Biochemist: What are we starting with?

Structural biologist: A 79-residue minibinder and a TPR_REGION domain-containing protein from Digenea, possibly just one domain of it. All structures and binding effects here are computed, not measured.

Target: RAAFYQNRAAAKENQRQYESAIEDCSLALSLTPHYLKALNRRAHLYEKLKKWDECLLDMTACCIFEKFKNADNIVFMDQVLKTIGQLKAQEERSKLLHELPSASFIRNYLR

Starting binder: MKIIEVRVGDNFSEIVKRLFSLVSDKYELEREEKKDGRTYIEFSVPDDVEDYDFEKLHELLVRANGGNFSLRIYKEDDE

In silico complex, binder last:
């Protein structure tokens, strides 16, 4: 039954109906919380929508359940973490329009 | 019980709390203190929760956070 919702999410994803696909992944996960296919799909759907925090949470759950043995998912998690860090550095850069550049900004995300 | 001590920049503190809660549904947030732009957090988890997942998360968070992240794990021993 969880597989029905996960399969329907895949079809919706192929039709670029990303938020509706996320709803079906969430239904699958409500029935089977450790359903790796649905977690993986929802993480990539959140990536398409640039919802980076939600993406990170779902991919981290995948990595934990897989005992960090799936190298592709570790790479993806690392990329999402770096994207989140870059967005936080952009917030710091906007503050620098009113201040001298700081060493911490230069060290973390030089632009 | 094991104690997981974390220091992180304030802007990552909420995501770190959510990430670490994924390792075990039996974690408890024991302490959270914000000081000088950093958040200091202590979690407790049962001793049978593996350090491995916390150490893998540590590696990834250090890379993403430019050294503004540290983690220490220790056991409350042992009567």
């Amino acid at each position: 039954r969880a597989a029905f919702y996960q399969n329907r999410a895949a079809a919706k994803e192929n039709q670029r109906q990303y938020e509706s696909a996320i709803e079906d992944c969430s239904l699958a996960l409500s029935l089977t919380p450790h359903y790796l296919k649905a977690l993986n799909r929802r993480a990539h759907l959140y990536e398409k929508l640039k919802k980076w925090d939600e993406c990170l949470l779902d991919m981290t759950a995948c990595c934990i359940f897989e005992k960090f043995k799936n190298a592709d998912n570790i790479v993806f998690m690392d990329q999402v973490l770096k994207t989140i860090g870059q967005l936080k550095a952009q917030e710091e850069r906007s503050k620098l329009l009113h201040e001298l550049p700081s060493a911490s900004f230069i060290r973390n995300y030089l632009r | 019980m094991k104690i997981i001590e974390v220091r992180v920049g304030d802007n990552f503190s909420e995501i770190v709390k959510r990430l670490f809660s994924l390792v075990s549904d039996k974690y408890e947030l024991e302490r959270e203190e914000k000081k000088d732009g950093r958040t200091y957090i202590e979690f407790s988890v049962p001793d049978d929760v593996e350090d491995y997942d916390f150490e893998k998360l540590h590696e990834l968070l250090v890379r993403a956070n430019g050294g503004n992240f540290s983690l220490r794990i220790y056991k409350e021993d042992d009567e």

Two binder helices form the interface. On the first, N11 hydrogen-bonds to target K88 through backbone, while F12, I15, R18, L19 and L22 rest against the target's helices. On the second, Y52, D53, K56 and L57 gather around target loop residue F68, and L60, R63 and A64 meet target M77, D78 and L81.

Biochemist: Binder F12 lies against target I84, G85 and K88. Suppose someone swapped in F12W. Would that be an upgrade for binding?

Structural biologist: Yes, a predicted upgrade, and it becomes the baseline. Tryptophan keeps those contacts and adds target L81. Glycine's lack of a side chain probably leaves room for the larger ring.

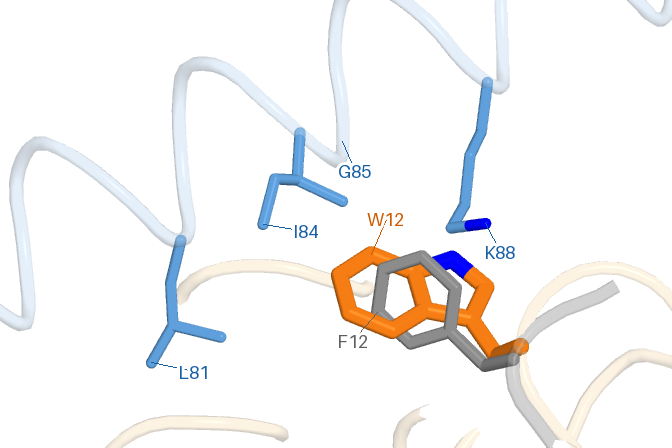
F12W beside target L81, I84, G85 and K88, with the old side chain gray, the new one orange and target residues blue. Each close-up shows one of several predicted models, with close polar atoms joined by dashes; only those that persist from model to model count as bonds in the text.

Biochemist: Binder K35, on the second strand, has no steady target contact. Does K35E make the binder stickier?

Structural biologist: No, about equally sticky in the predictions, so the baseline stays. Glutamate finds no partner either.

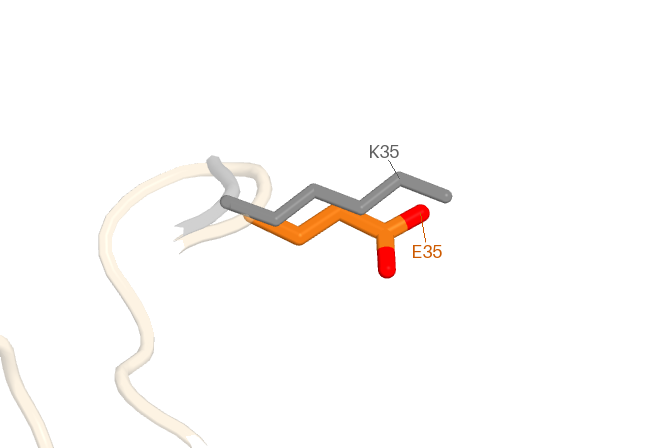
K35E, with no target residue close enough to draw.

Biochemist: Binder R18 touches target L57, binder K56 touches target F68, and binder L57 grazes target T60, F68 and M77. Binder R63 forms a salt bridge with target D78. Should R18Q/K56R/L57N/R63N go into the affinity-maturation round?

Structural biologist: No, it is predicted to undermine binding severely. The pose shifts. Q18 keeps its contact and N57 brushes target F68 and M77, but R56 and Y52 let go of F68, and the salt bridge disappears. Those losses probably contribute together.

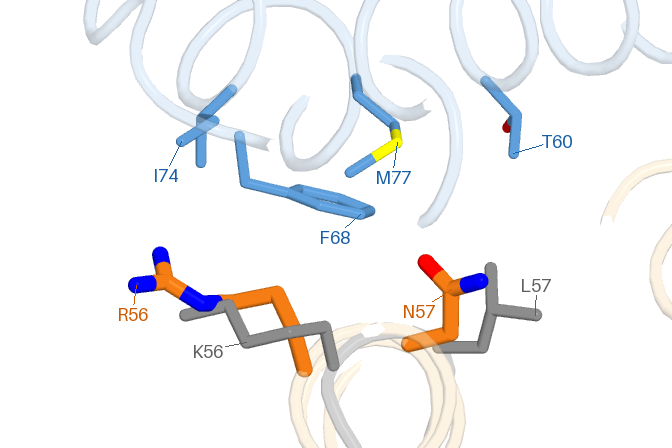
L57N and K56R near target T60, F68, I74 and M77, with the old binder laid onto the new pose.

Biochemist: Binder K34 is another strand residue without a steady target contact. Would K34S be an upgrade?

Structural biologist: No, more of a wash as modelled, and it isn't kept. Serine also stays clear of the target.

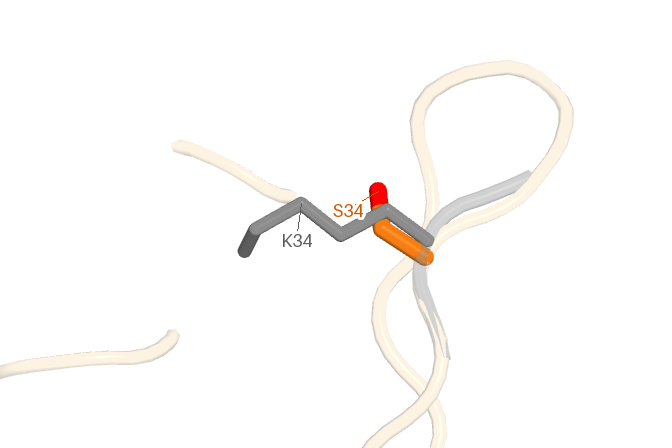
K34S, with no target residue near enough to show.

Biochemist: On the binder's second helix, K56 meets target F68, L60 meets M77 and D78, R63 pairs with D78, and A64 touches L81. Does K56Y/L60Y/R63K/A64G make it stickier?

Structural biologist: No, far less sticky by prediction. Y56 holds target F68 and Y60 additionally reaches F68 and I74, but Y52 loses F68. K63 and G64 only skim their partners. Extra aromatic contact apparently cannot make up for this, and glycine may also loosen the helix.

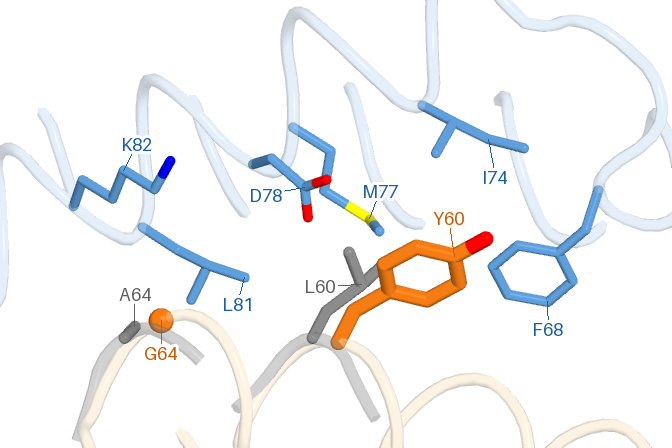
L60Y and A64G beside target F68, I74, M77, D78, L81 and K82.

Biochemist: Binder L57 only grazes target T60, F68 and M77. Should L57Q go into maturation?

Structural biologist: No, predicted binding falls sharply. Glutamine actually sits against target F68, so the contacts don't explain it. Perhaps leucine supports the binder's own packing, or a polar amide is costly in such greasy surroundings. That could also account for some of the loss in the step containing L57N.

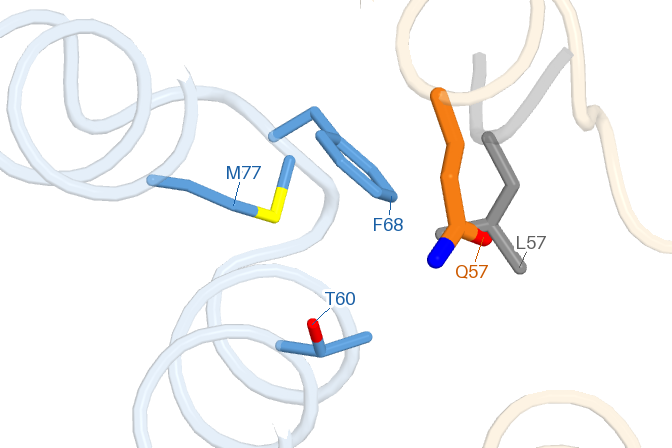
L57Q near target T60, F68 and M77.

Biochemist: Binder V23, on the first helix, just brushes target I64. Would V23M be an upgrade?

Structural biologist: No, a predicted downgrade. Methionine makes fuller contact with I64, but binder Y52 loses target F68. The longer side chain may nudge the neighboring loop contact out of place.

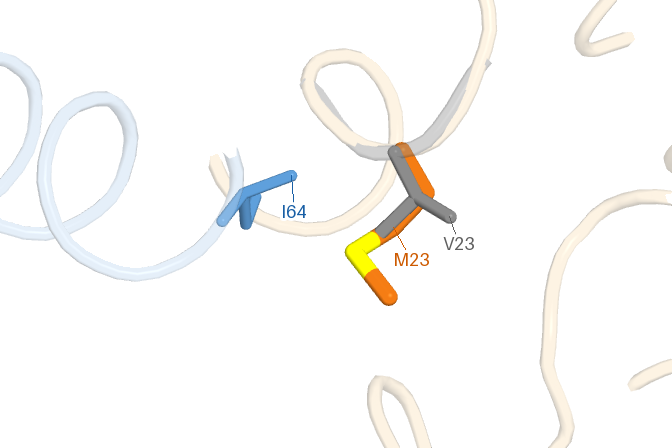
V23M beside target I64.

Biochemist: Binder W12 covers target L81, I84, G85 and K88, while binder S13, E42 and N65 have no steady contacts. Does W12F/S13A/E42R/N65S make it stickier?

Structural biologist: No, it is expected to be much less sticky. F12 retains only G85, and the other new residues gain no partner. Binder L22 picks up target A61, but I15 loses target L56 and Y52 loses F68. Giving up tryptophan probably hurts, though the starting phenylalanine touched more than this one, so the other substitutions may matter too.

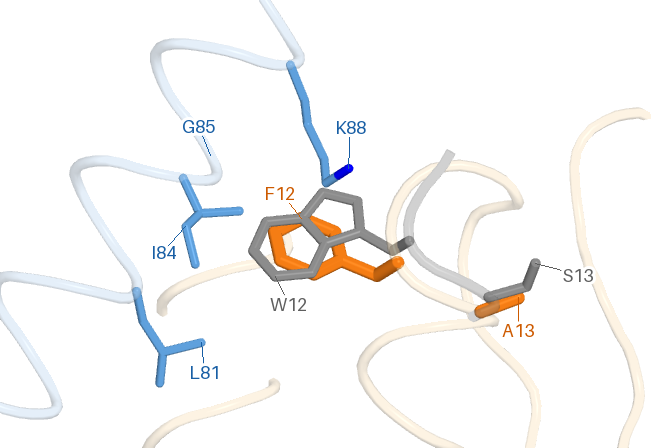
W12F and S13A near target L81, I84, G85 and K88.

Biochemist: Binder L19 sits on target L56 and T60, and binder L22 on target L57 and T60. Binder A64 touches target L81, which binder L61 grazes. Should L19F/L22I/L61I/A64V go into maturation?

Structural biologist: No, the predictions turn strongly against it, and no reliable binding mode emerges. Everything stays hydrophobic, so shape is the likelier problem: added bulk and beta-branching may fit these helices poorly.

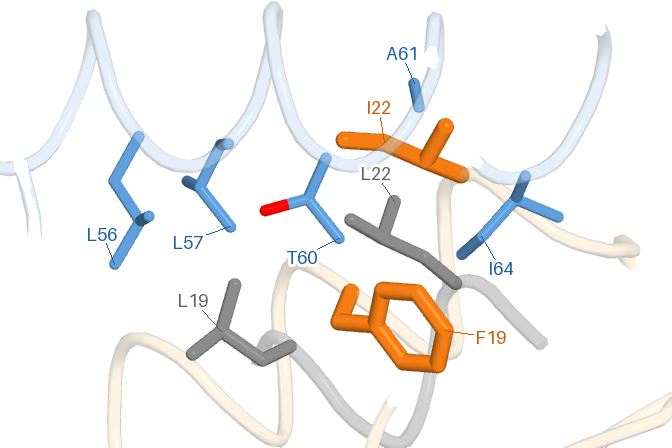
L19F and L22I near target L56, L57, T60, A61 and I64.

Biochemist: Take binder W12 on the target's L81-to-K88 patch, R18 on target L57, L19 on target L56 and T60, and R63 paired with D78. Would W12Q/R18V/L19V/R63N be an upgrade?

Structural biologist: No, a major predicted downgrade, with the binder's placement uncertain. Removing the large ring, shortening a leucine and neutralizing the salt-bridge partner could each contribute.

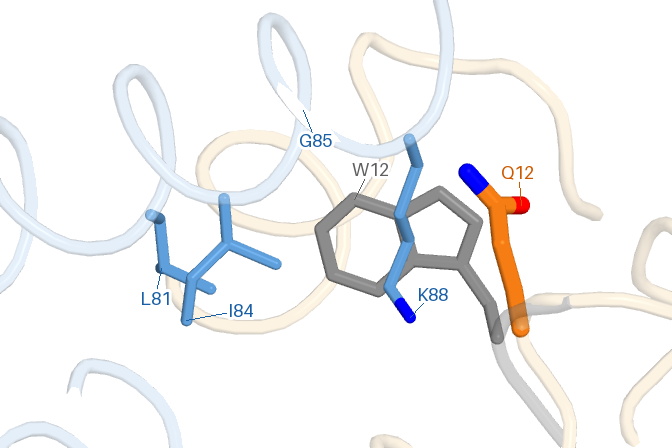
W12Q beside target L81, I84, G85 and K88, with the variant laid onto the earlier design's pose.

Biochemist: Binder N11 rests on target K88 and makes that backbone hydrogen bond, binder K56 touches F68, and binder D10 and D51 lack steady contacts. Does D10S/N11S/D51N/K56E make it stickier?

Structural biologist: No, about the same in the model, so the baseline stands. S10 and N51 stay free, and S11 loses the packing but keeps the hydrogen bond. E56 still touches target F68, and binder L57 settles against it too. Position 56 may contribute through its carbon chain more than its charge.

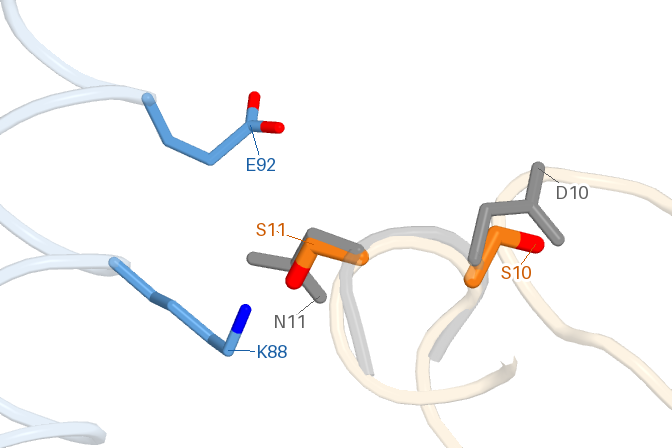
N11S and D10S near target K88 and E92.

Biochemist: Binder N11 bonds to target K88 and R63 to D78. Binder V23 brushes target I64, and binder L57 brushes T60, F68 and M77. Should N11Q/V23A/L57F/R63K go into maturation?

Structural biologist: No, it seems to undermine predicted binding badly, leaving no trustworthy pose. A ring may crowd position 57, and lysine may not reproduce arginine's pairing, but neither is isolated here.

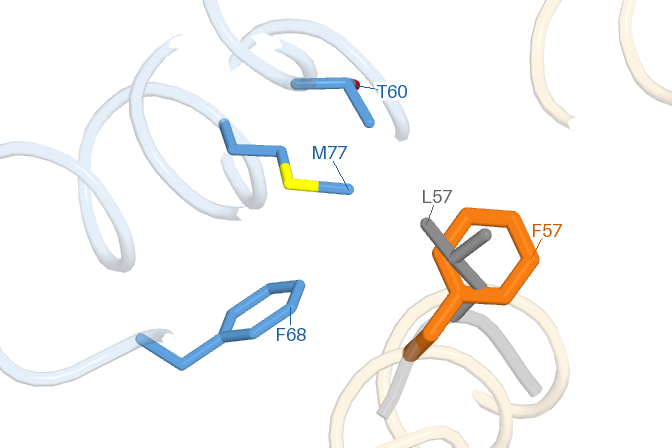
L57F near target T60, F68 and M77.

Biochemist: Binder L19 lies on target L56 and T60. Binder Y52 hydrogen-bonds to target K67's backbone and, like K56, touches F68, which binder L57 grazes. Would L19Y/Y52Q/K56R/L57Y be an upgrade?

Structural biologist: No, a steep computed downgrade, and the binder cannot be placed with confidence. Tyrosines may be too bulky for the leucine sites, while Y52Q removes an aromatic partner for target F68.

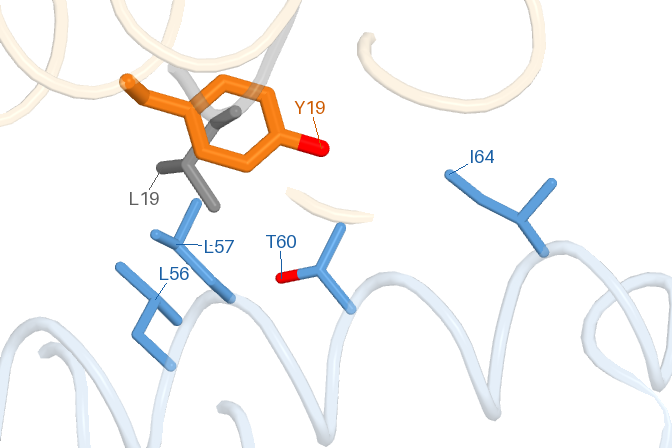
L19Y near target L56, L57, T60 and I64.

Biochemist: Binder I15 touches target D53, L56 and L57. Binder K34, loop residue D36 and strand residue S70 have no steady contacts. Does I15L/K34S/D36N/S70N make it stickier?

Structural biologist: Yes, stickier by prediction, and this becomes the baseline. L15 keeps target D53 and L56 and trades L57 for I84, which binder W12 also touches. Leucine may fit better and generally suits helices. The others remain off the interface, and K34S alone made little difference, so I15L is the likeliest contributor, though it isn't isolated.

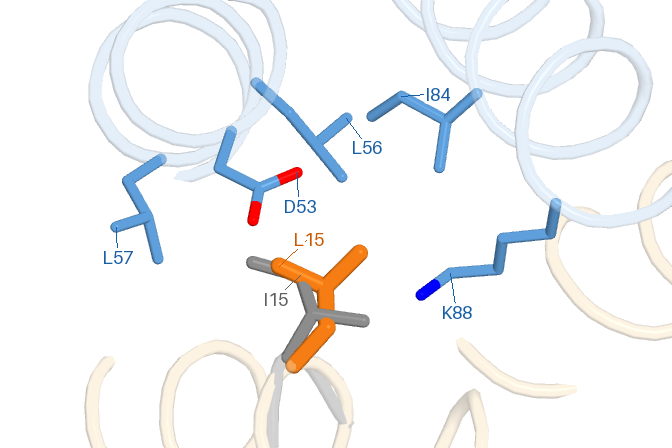
I15L among target D53, L56, L57, I84 and K88.

Biochemist: Binder K35 still has no steady partner. Should K35E go into maturation on this baseline?

Structural biologist: Optional; predicted binding seems unaffected, and it is left out. Glutamate again makes no lasting contact.

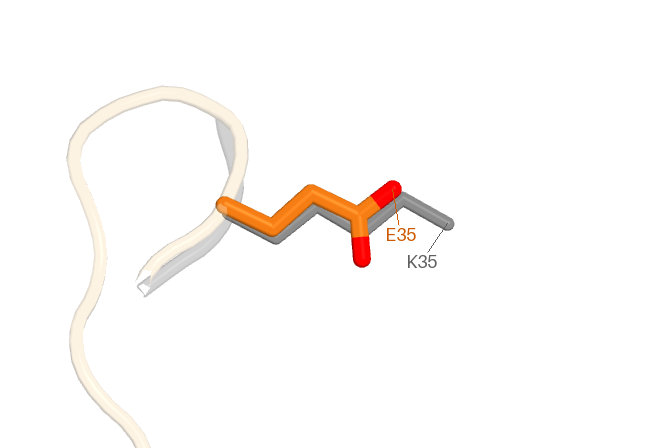
K35E, with no target residue within drawing range.

Biochemist: Binder N11 bonds to target K88, Y52 touches F68, L57 grazes T60, F68 and M77, and R63 pairs with D78. Would N11D/Y52V/L57Y/R63H be an upgrade?

Structural biologist: No, a large predicted downgrade, without a dependable pose. Valine offers target F68 less surface, tyrosine may crowd position 57, and mostly neutral histidine is a poor partner for D78. Their separate effects are unknown.

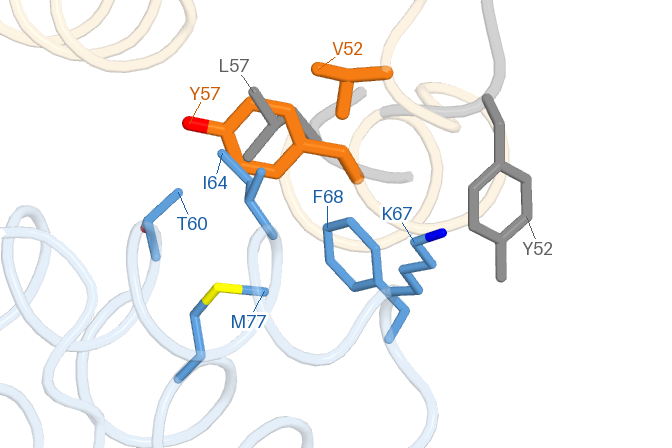
L57Y and Y52V near target T60, I64, K67, F68 and M77.

Biochemist: Which design comes out best?

Structural biologist: The one carrying F12W/I15L/K34S/D36N/S70N. It is predicted to bind far better than the start, with a confidently modelled interface.

Final binder: MKIIEVRVGDNWSELVKRLFSLVSDKYELEREESKNGRTYIEFSVPDDVEDYDFEKLHELLVRANGGNFNLRIYKEDDE

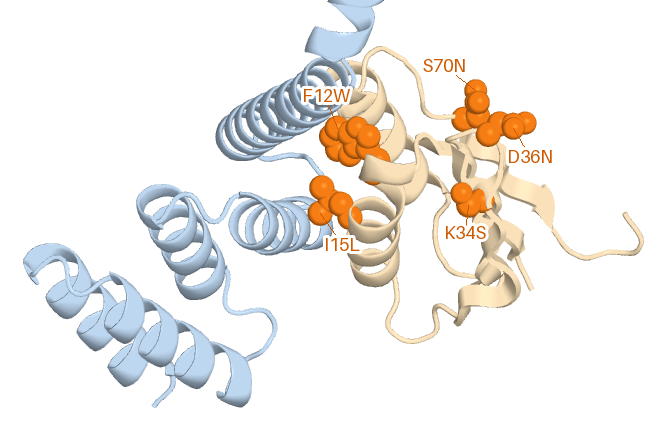
The final complex, with the target pale blue, the binder pale orange and side chains that differ from the start as orange spheres.

Biochemist: So what does this target want from a binder?

Structural biologist: The predictions favor tryptophan at binder position 12, covering target L81, I84, G85 and K88, and leucines at 15, 19 and 22 along the surface around target L56, L57 and T60. On the second helix they favor Y52 against target F68, leucines at 57 and 60, a small A64 against target L81, and R63 pairing with target D78. Apart from positions 12 and 57, those preferences rest on grouped substitutions.

Binder positions 11 and 56 appear more tolerant, and 34 and 35 seem to matter little. The predictions argue against glutamine at 57 and methionine at 23 and, less directly, against aromatics at 19 or 57 or replacing R63. Added contact is no sure gain, especially when binder Y52 comes away from target F68.